# Redesigning a minibinder for a Nocardia I36 protein

The target was a peptidase inhibitor family I36 protein from Nocardia.

Target sequence: MMSVRRILAALTVAAAAATTGTVLYAAPAAAQPCPEGKLCLWVDPDAGGRALTLGAGQNIAGLEQPYFQNVNSLFNNTDENVCFYTDPDFTGDSVGVAGHQFIGDTETELPIGSNISSVRWETC

Starting binder sequence: RFVSKEALREFVDEVEREHPEVADAPLLALLRTLAEQKGAPSLRGVEHIARRLAKKAPEVKPIVDRFIERVQ

Predicted complex (target, then binder):
């Protein structure tokens, strides 16, 4: 009864490793880390997909791909307020997210949706 | 308020044991990370993530509700 859907999906990825450069990527280890003091941004809802981790106070004037205008969930695991902006350089529309808030689907939970281009640690 | 890492780990283990179909959910993996990191995780963060898990996977809601009642 093997769970073909879970382990074999991993197994098909392992078959890909058999076809290419190997071992690929050990990335899974950091897949979902978001320890205290960090803000984590994900490309898919519900902490799915690639994660970008920032420390409190780390302003980003322009998110890079794949996160530019493509942040679909986030966890502010800090004690500080953070603001997300729709345009680079902290311009455009904005929304604030308080400390320890998890937003599982930015498109339905934030007024600016997933269209986040810059991040600044302030109250807005 | 903080949640003990032991309580959070027991919760994650129960979800995985009783509902193996959600064992690979990223939200559950995030909760396990919080149970294993340094320092006790914030109750606000843990509660938010657990409630989101229950919304996405309604079958685990009874386990989530009991956990939240226990740690609040």
């Amino acid at each position: 009864m093997m769970s073909v859907r879970r382990i074999l999906a991993a197994l098909t990825v392992a078959a890909a490793a058999a076809t290419t450069g190997t071992v690929l990527y050990a990335a899974p280890a950091a897949a979902q880390p978001c320890p205290e003091g960090k803000l984590c941004l994900w490309v898919d809802p519900d902490a799915g997909g690639r994660a970008l981790t920032l420390g409190a106070g780390q302003n980003i004037a322009g998110l890079e791909q794949p996160y530019f205008q493509n942040v679909n969930s986030l966890f502010n695991n800090t004690d500080e307020n953070v603001c997300f902006y729709t345009d680079p350089d902290f311009t455009g529309d904005s929304v604030g997210v308080a400390g320890h808030q998890f937003i599982g689907d930015t498109e339905t939970e934030l007024p600016i949706g997933s269209n986040i281009s810059s991040v600044r640690w302030e109250t807005c | 308020r903080f949640v003990s890492k032991e309580a959070l780990r027991e919760f994650v283990d129960e979800v995985e044991r009783e509902h193996p179909e959600v064992a690979d959910a990223p939200l559950l993996a995030l909760l396990r990370t919080l149970a294993e990191q340094k320092g006790a995780p914030s109750l606000r963060g843990v509660e938010h993530i657990a409630r989101r898990l229950a919304k996405k996977a309604p079958e685990v809601k009874p386990i989530v509700d009991r956990f939240i009642e226990r740690v609040q």

Every structure, and every gain or loss in binding, was computed rather than measured.

## Helix 2 and the target's aromatic residues

The first variant made the changes D24L and L30T in the starting binder, the initial incumbent. Binder Asp24, in a loop, had no steady partner, while Leu30 in helix 2 rested on target Trp42. The pair was expected to weaken the complex greatly. No reliable binding pose emerged, possibly because threonine is too short and polar to cover a tryptophan ring as leucine does.

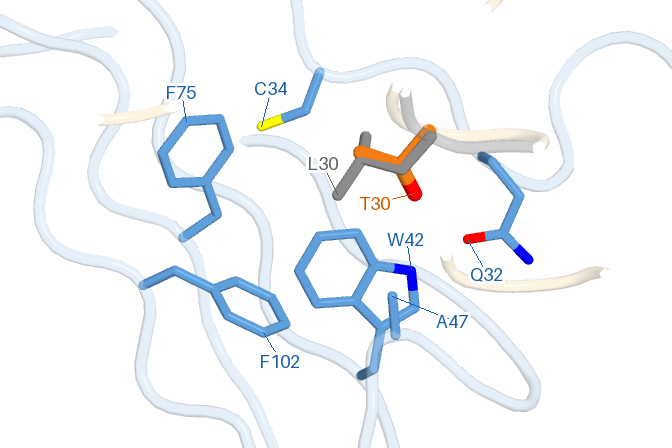
L30T overlaid on the incumbent's pose near target Trp42, Phe75 and Phe102, with the old side chain gray, the new one orange and target residues blue. Dashes in these pictures mark polar contacts in a single prediction; the description keeps to bonds found in a majority of the models.

Next came L34F and Q37R. Binder Leu34 in helix 2 lay against target Phe75, and binder Gln37, in the following loop, grazed target Cys34, Pro35 and Glu36. So, versus the incumbent? The variant was predicted to bind more weakly. It could not be placed with confidence, so crowding by the larger phenylalanine was only a guess at the cause.

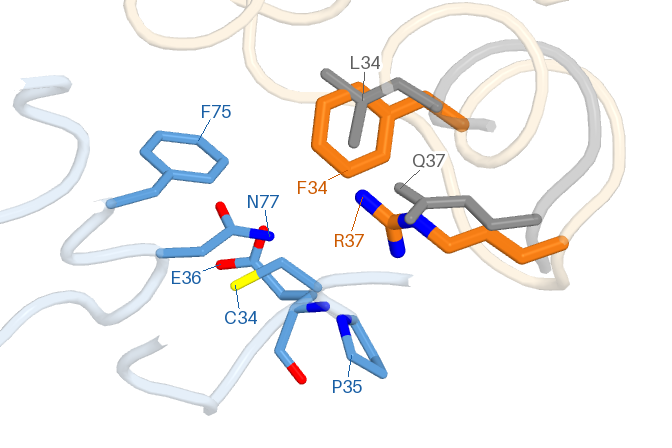
L34F and Q37R near target Pro35, Glu36, Phe75 and Asn77.

D24Y and L27K replaced the binder's unengaged Asp24 and its helix 2 residue Leu27, which touched target Asp46 and Phe102. Modelled affinity seemed far lower than the incumbent's. There was no dependable pose. Lysine might look like a partner for Asp46, but burying its charge beside Phe102 could have cost more than any pairing repaid.

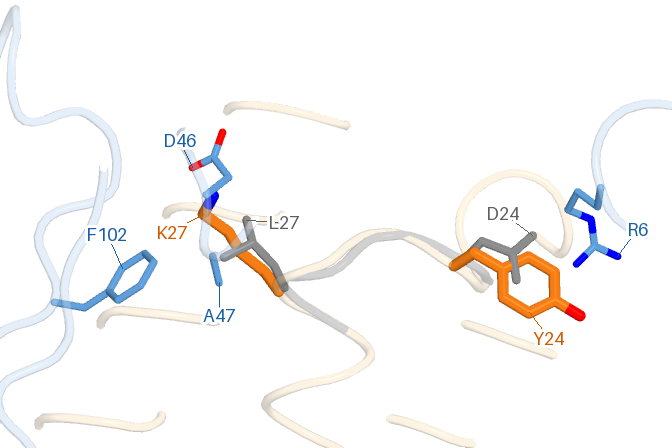
D24Y and L27K overlaid on the incumbent's pose, with target Arg6, Asp46, Ala47 and Phe102.

L30R changed only the binder leucine that covered target Trp42. This variant was predicted to associate much less readily than the incumbent. It had no convincing pose, and here the loss could be assigned to one position. The likely reason was that arginine's charged tip needs water or polar partners, which an aromatic patch supplies poorly.

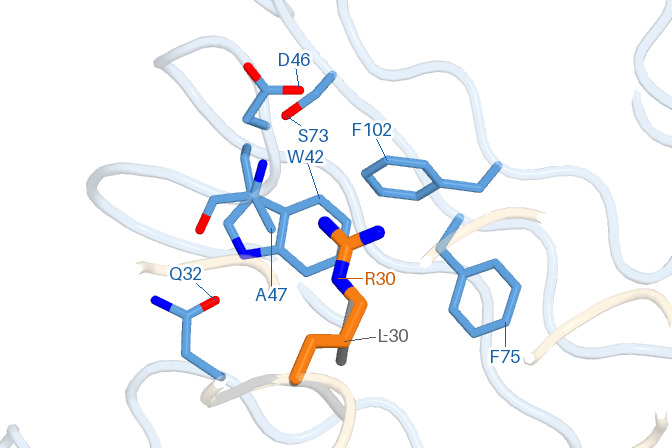
L30R overlaid on the incumbent's pose among target Trp42, Asp46, Phe75 and Phe102.

L30R was then combined with L34I, altering the binder leucines on target Trp42 and Phe75. Against the target, the variant was computed to perform far worse than the incumbent. The pose was again uncertain. Isoleucine did not rescue the arginine, and its own effect could not be separated out.

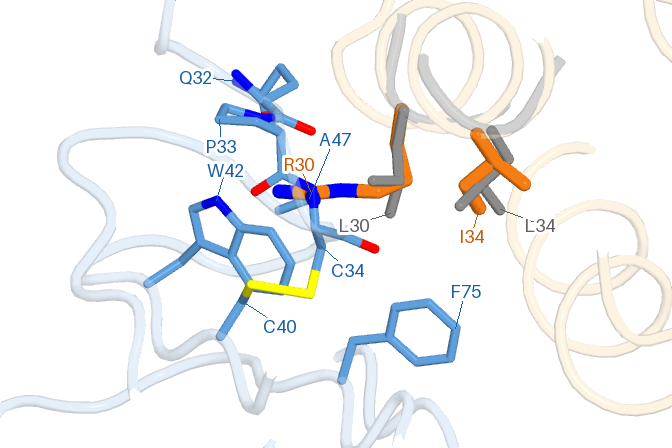
L30R and L34I overlaid on the incumbent's pose near target Pro33, Trp42 and Phe75.

## The connecting loop and its flanking helices

K38P and S42D both fell in the loop between helices 2 and 3. Binder Lys38 had no lasting target contact, and Ser42 leaned on target His100. The pair was expected to strengthen the complex greatly, and the variant became the incumbent. The contacts did not explain why: Pro38 found no steady partner, while Asp42 stayed on His100 and sat near the like charge of target Asp79. Proline may have stiffened the loop, or aspartate may have stabilized the start of helix 3, but neither was tested alone.

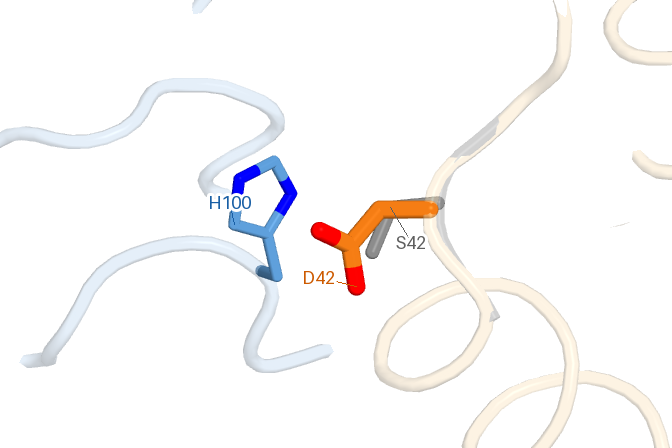
S42D beside target His100.

R52N shortened a binder residue in helix 3. Arg52 had lain against target Asp46, Phe102 and Gly104, forming salt bridges to target Asp46 and Glu109. Set against the incumbent, the variant came out weaker in predicted binding. Asn52 kept only the Phe102 contact, suggesting that arginine's reach and charge were useful between the two acids.

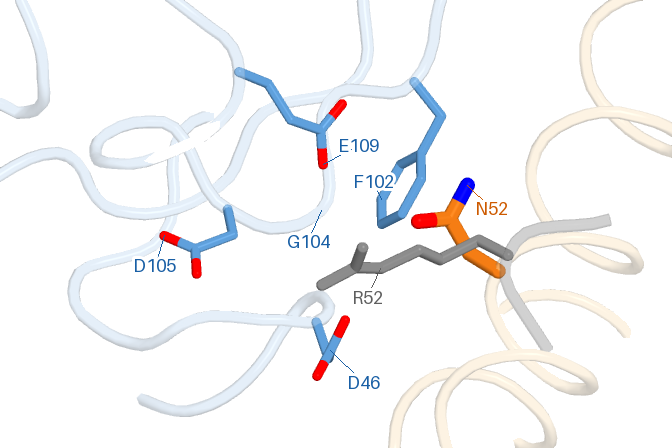
R52N with target Asp46, Phe102, Gly104 and Glu109.

P26Y and D42N replaced binder Pro26, which touched target Gly48 from helix 2, and binder Asp42, beside target His100 and Asp79. Computed affinity appeared to fall far below the incumbent's. No trustworthy pose remained. Any relief from removing a like charge was apparently outweighed, perhaps by tyrosine's bulk or the loss of proline's rigidity.

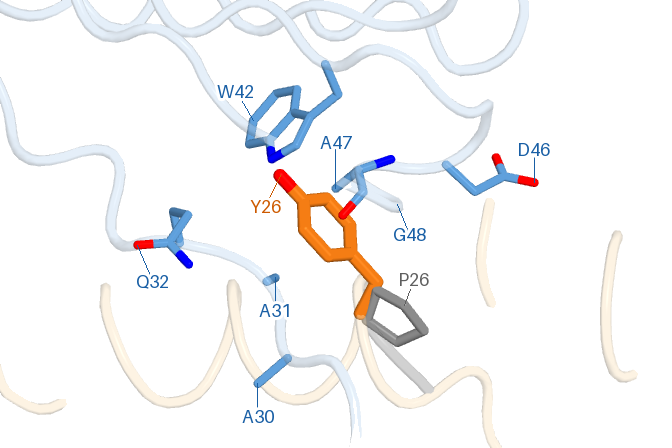
P26Y overlaid on the incumbent's pose near target Trp42, Ala47 and Gly48.

P26Y was also paired with R44N, changing the binder proline on target Gly48 and the helix 3 arginine on target His100. In the prediction, the variant associated far less readily than the incumbent. Tyr26 lay against target Pro33, Trp42 and Ala47, Asn44 only brushed His100, and binder Gln37 left target Pro35. Two large losses sharing Tyr26 cast suspicion on the bulky ring, though each included a second change.

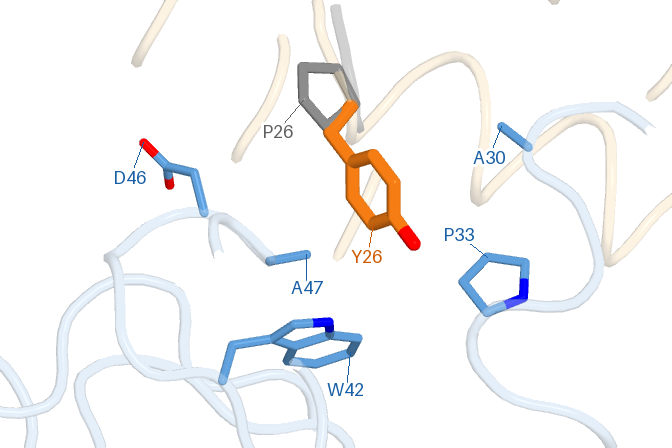
P26Y near target Pro33, Trp42 and Ala47, with the old binder overlaid on the new pose.

## The helices around target Phe102

H48K and K56R were both in helix 3. Binder His48 touched target Gln101 and hydrogen-bonded to the backbone of target Phe102, while binder Lys56 formed a salt bridge with target Asp46. Against the target, the variant was predicted to perform far worse than the incumbent. Arg56 preserved the salt bridge, whereas Lys48 kept Gln101 but lost the hydrogen bond. That made the flexible, charged lysine the likelier cause.

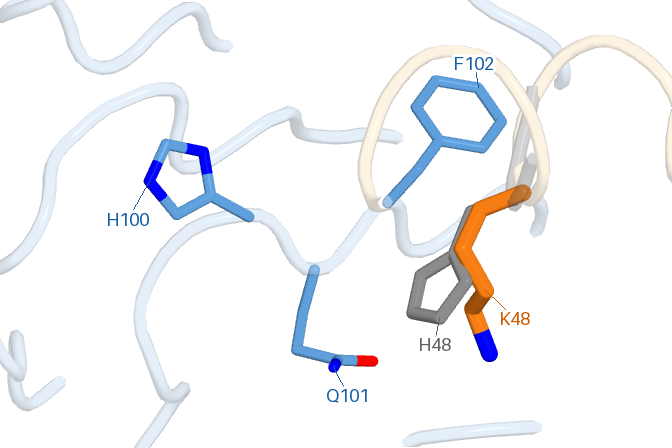
H48K beside target His100, Gln101 and Phe102.

I49M altered the binder's helix 3 isoleucine, which sat against target Phe75 and Phe102. Note that this single change was expected to strengthen the complex, so it was carried forward. Met49 touched the same rings, but binder Leu30 gained target Pro33 and Ala47, and binder Thr33 gained target Gln32. Binder Asp42 moved away from target Asp79, while binder Gln37 and Arg44 lost their contacts with target Pro35 and His100. Unbranched methionine probably let the helices settle more comfortably.

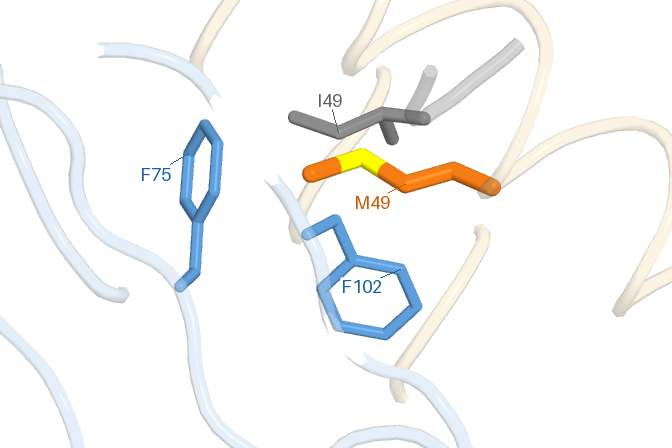
I49M against target Phe75 and Phe102.

T33H came with the reversion M49I. Binder Thr33 in helix 2 touched target Gln32 and hydrogen-bonded to the backbone of target Pro33, and Met49 covered the two target phenylalanines. So, compared with the incumbent, predicted binding was much weaker. His33 spread over target Pro33, Cys34 and Pro35 and bonded to the Cys34 backbone, but binder Leu30 lost target Pro33, Trp42 and Ala47. New contacts, including some from helix 3, apparently could not make up for unseating that leucine. Either change may have contributed.

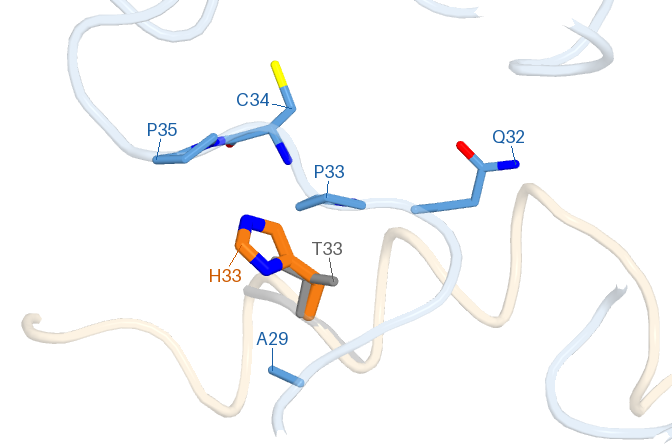
T33H near target Gln32, Pro33, Cys34 and Pro35, with the old binder overlaid on the new pose.

L30Q and R52Y followed. Binder Leu30 touched target Pro33, Trp42, Ala47 and Phe102, and binder Arg52 bridged target Asp46 and Glu109. Seemingly, modelled affinity was far lower than the incumbent's. The pose shifted, with Gln30 hydrogen-bonding to the target backbone at Gln32 and Cys34, and Tyr52 to target Asp46 and the Gly104 backbone. Such bonds largely replace bonds to water, so they were probably poor compensation for a buried leucine and the salt bridges.

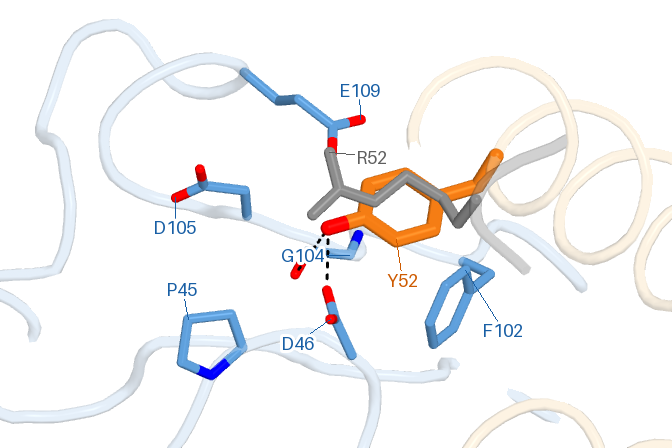
R52Y with target Asp46, Phe102, Gly104 and Glu109.

## Around target Glu36 and Asp46

G39H and K56R changed a binder loop glycine with no steady partner and the lysine paired with target Asp46. The variant was predicted to associate more readily than the incumbent, and both changes were kept. His39 lay against target Glu36 and hydrogen-bonded to it through both backbone and side chain. Arg56 retained the salt bridge, and binder Leu30 traded target Ala47 for Phe75. The new loop contact was a plausible source of the gain, although it was not isolated from K56R.

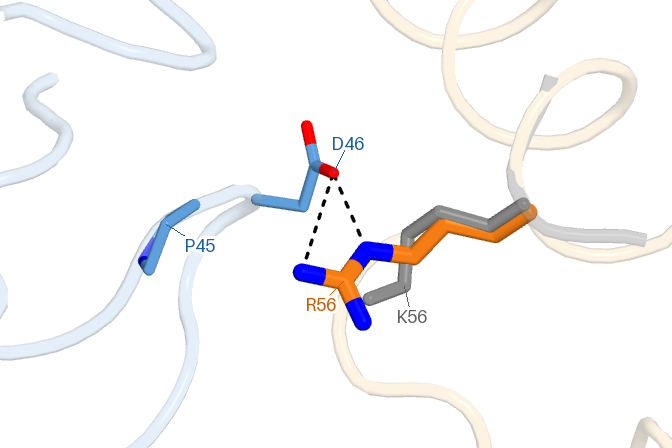
K56R beside target Pro45 and Asp46.

R52I and R56K replaced both binder arginines on target Asp46, of which Arg52 also reached target Gly104 and Glu109. Against the target, the variant's computed performance was worse than the incumbent's. Lys56 held its salt bridge, while Ile52 touched target Asp46 and Phe102 with no charge to offer. As with asparagine, losing the salt bridges at position 52 was the likely cost.

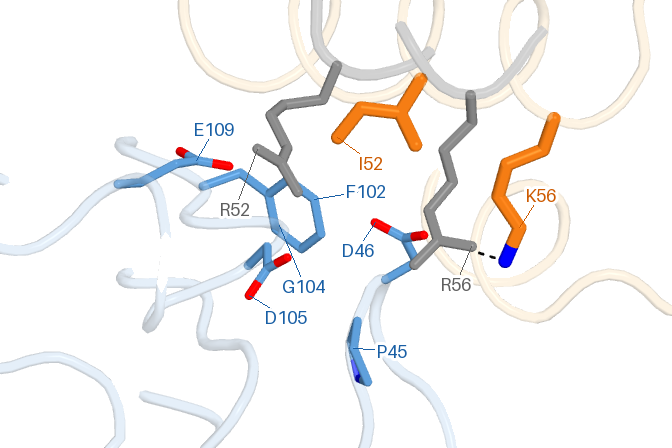
R52I and R56K with target Asp46, Phe102 and Glu109.

L27N and L34Q put amides in place of two binder leucines in helix 2, Leu27 on target Asp46 and Phe102, and Leu34 on target Phe75. The pair was expected to weaken the complex severely. No pose could be assigned reliably, presumably because polar side chains make poor cover for phenylalanine rings.

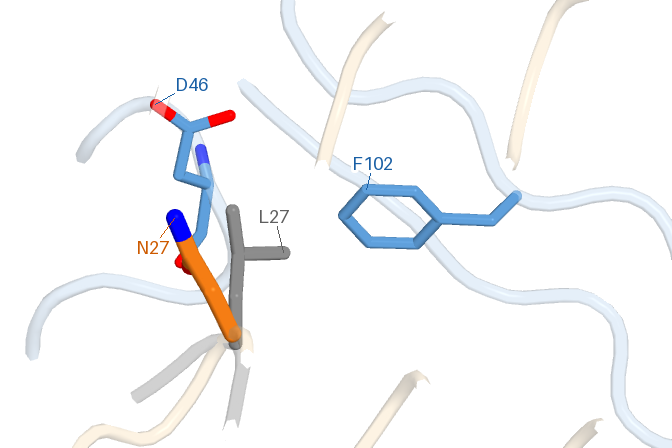
L27N beside target Asp46 and Phe102.

## The interface as a whole

The best design carried K38P, G39H, S42D, I49M and K56R. It was predicted to bind far better than the starting binder, with a confidently modelled interface.

Final binder sequence: RFVSKEALREFVDEVEREHPEVADAPLLALLRTLAEQPHAPDLRGVEHMARRLAKRAPEVKPIVDRFIERVQ

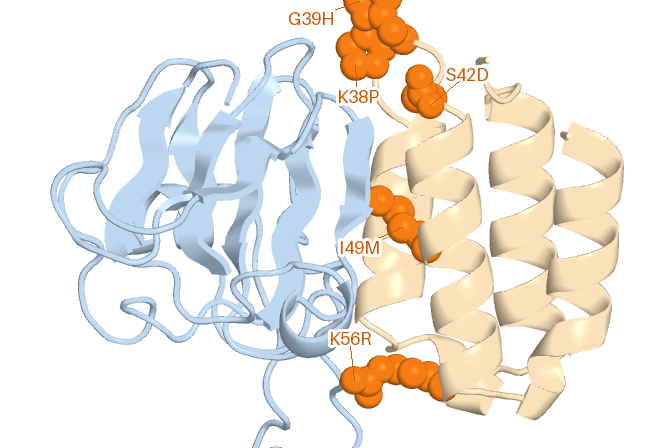
The final complex, with the target pale blue, the binder pale orange and side chains that differ from the start as orange spheres.

Above all, the predictions favored nonpolar cover for target Trp42, Phe75 and Phe102, supplied by binder leucines at 27, 30 and 34 and a flexible methionine at 49. Beside that patch they favored long, positive side chains: binder Arg52 between target Asp46 and Glu109, and arginine or lysine at 56 on Asp46.

At the edges, the favored binder kept compact Pro26 and Thr33, along with His48, which ended up against target Phe102 and hydrogen-bonded to target Glu109. Its loop placed Pro38 and His39 on target Glu36 and Asp42 on target His100. Support for these edge residues came only from paired changes.

The predictions argued against charged or polar replacements for the helix 2 leucines, against neutral residues at binder position 52 and, less certainly, against bulky rings at 26, 33 and 34 or lysine at 48. They favored extra hydrogen bonds only where the nonpolar contacts with the target's aromatic patch stayed intact.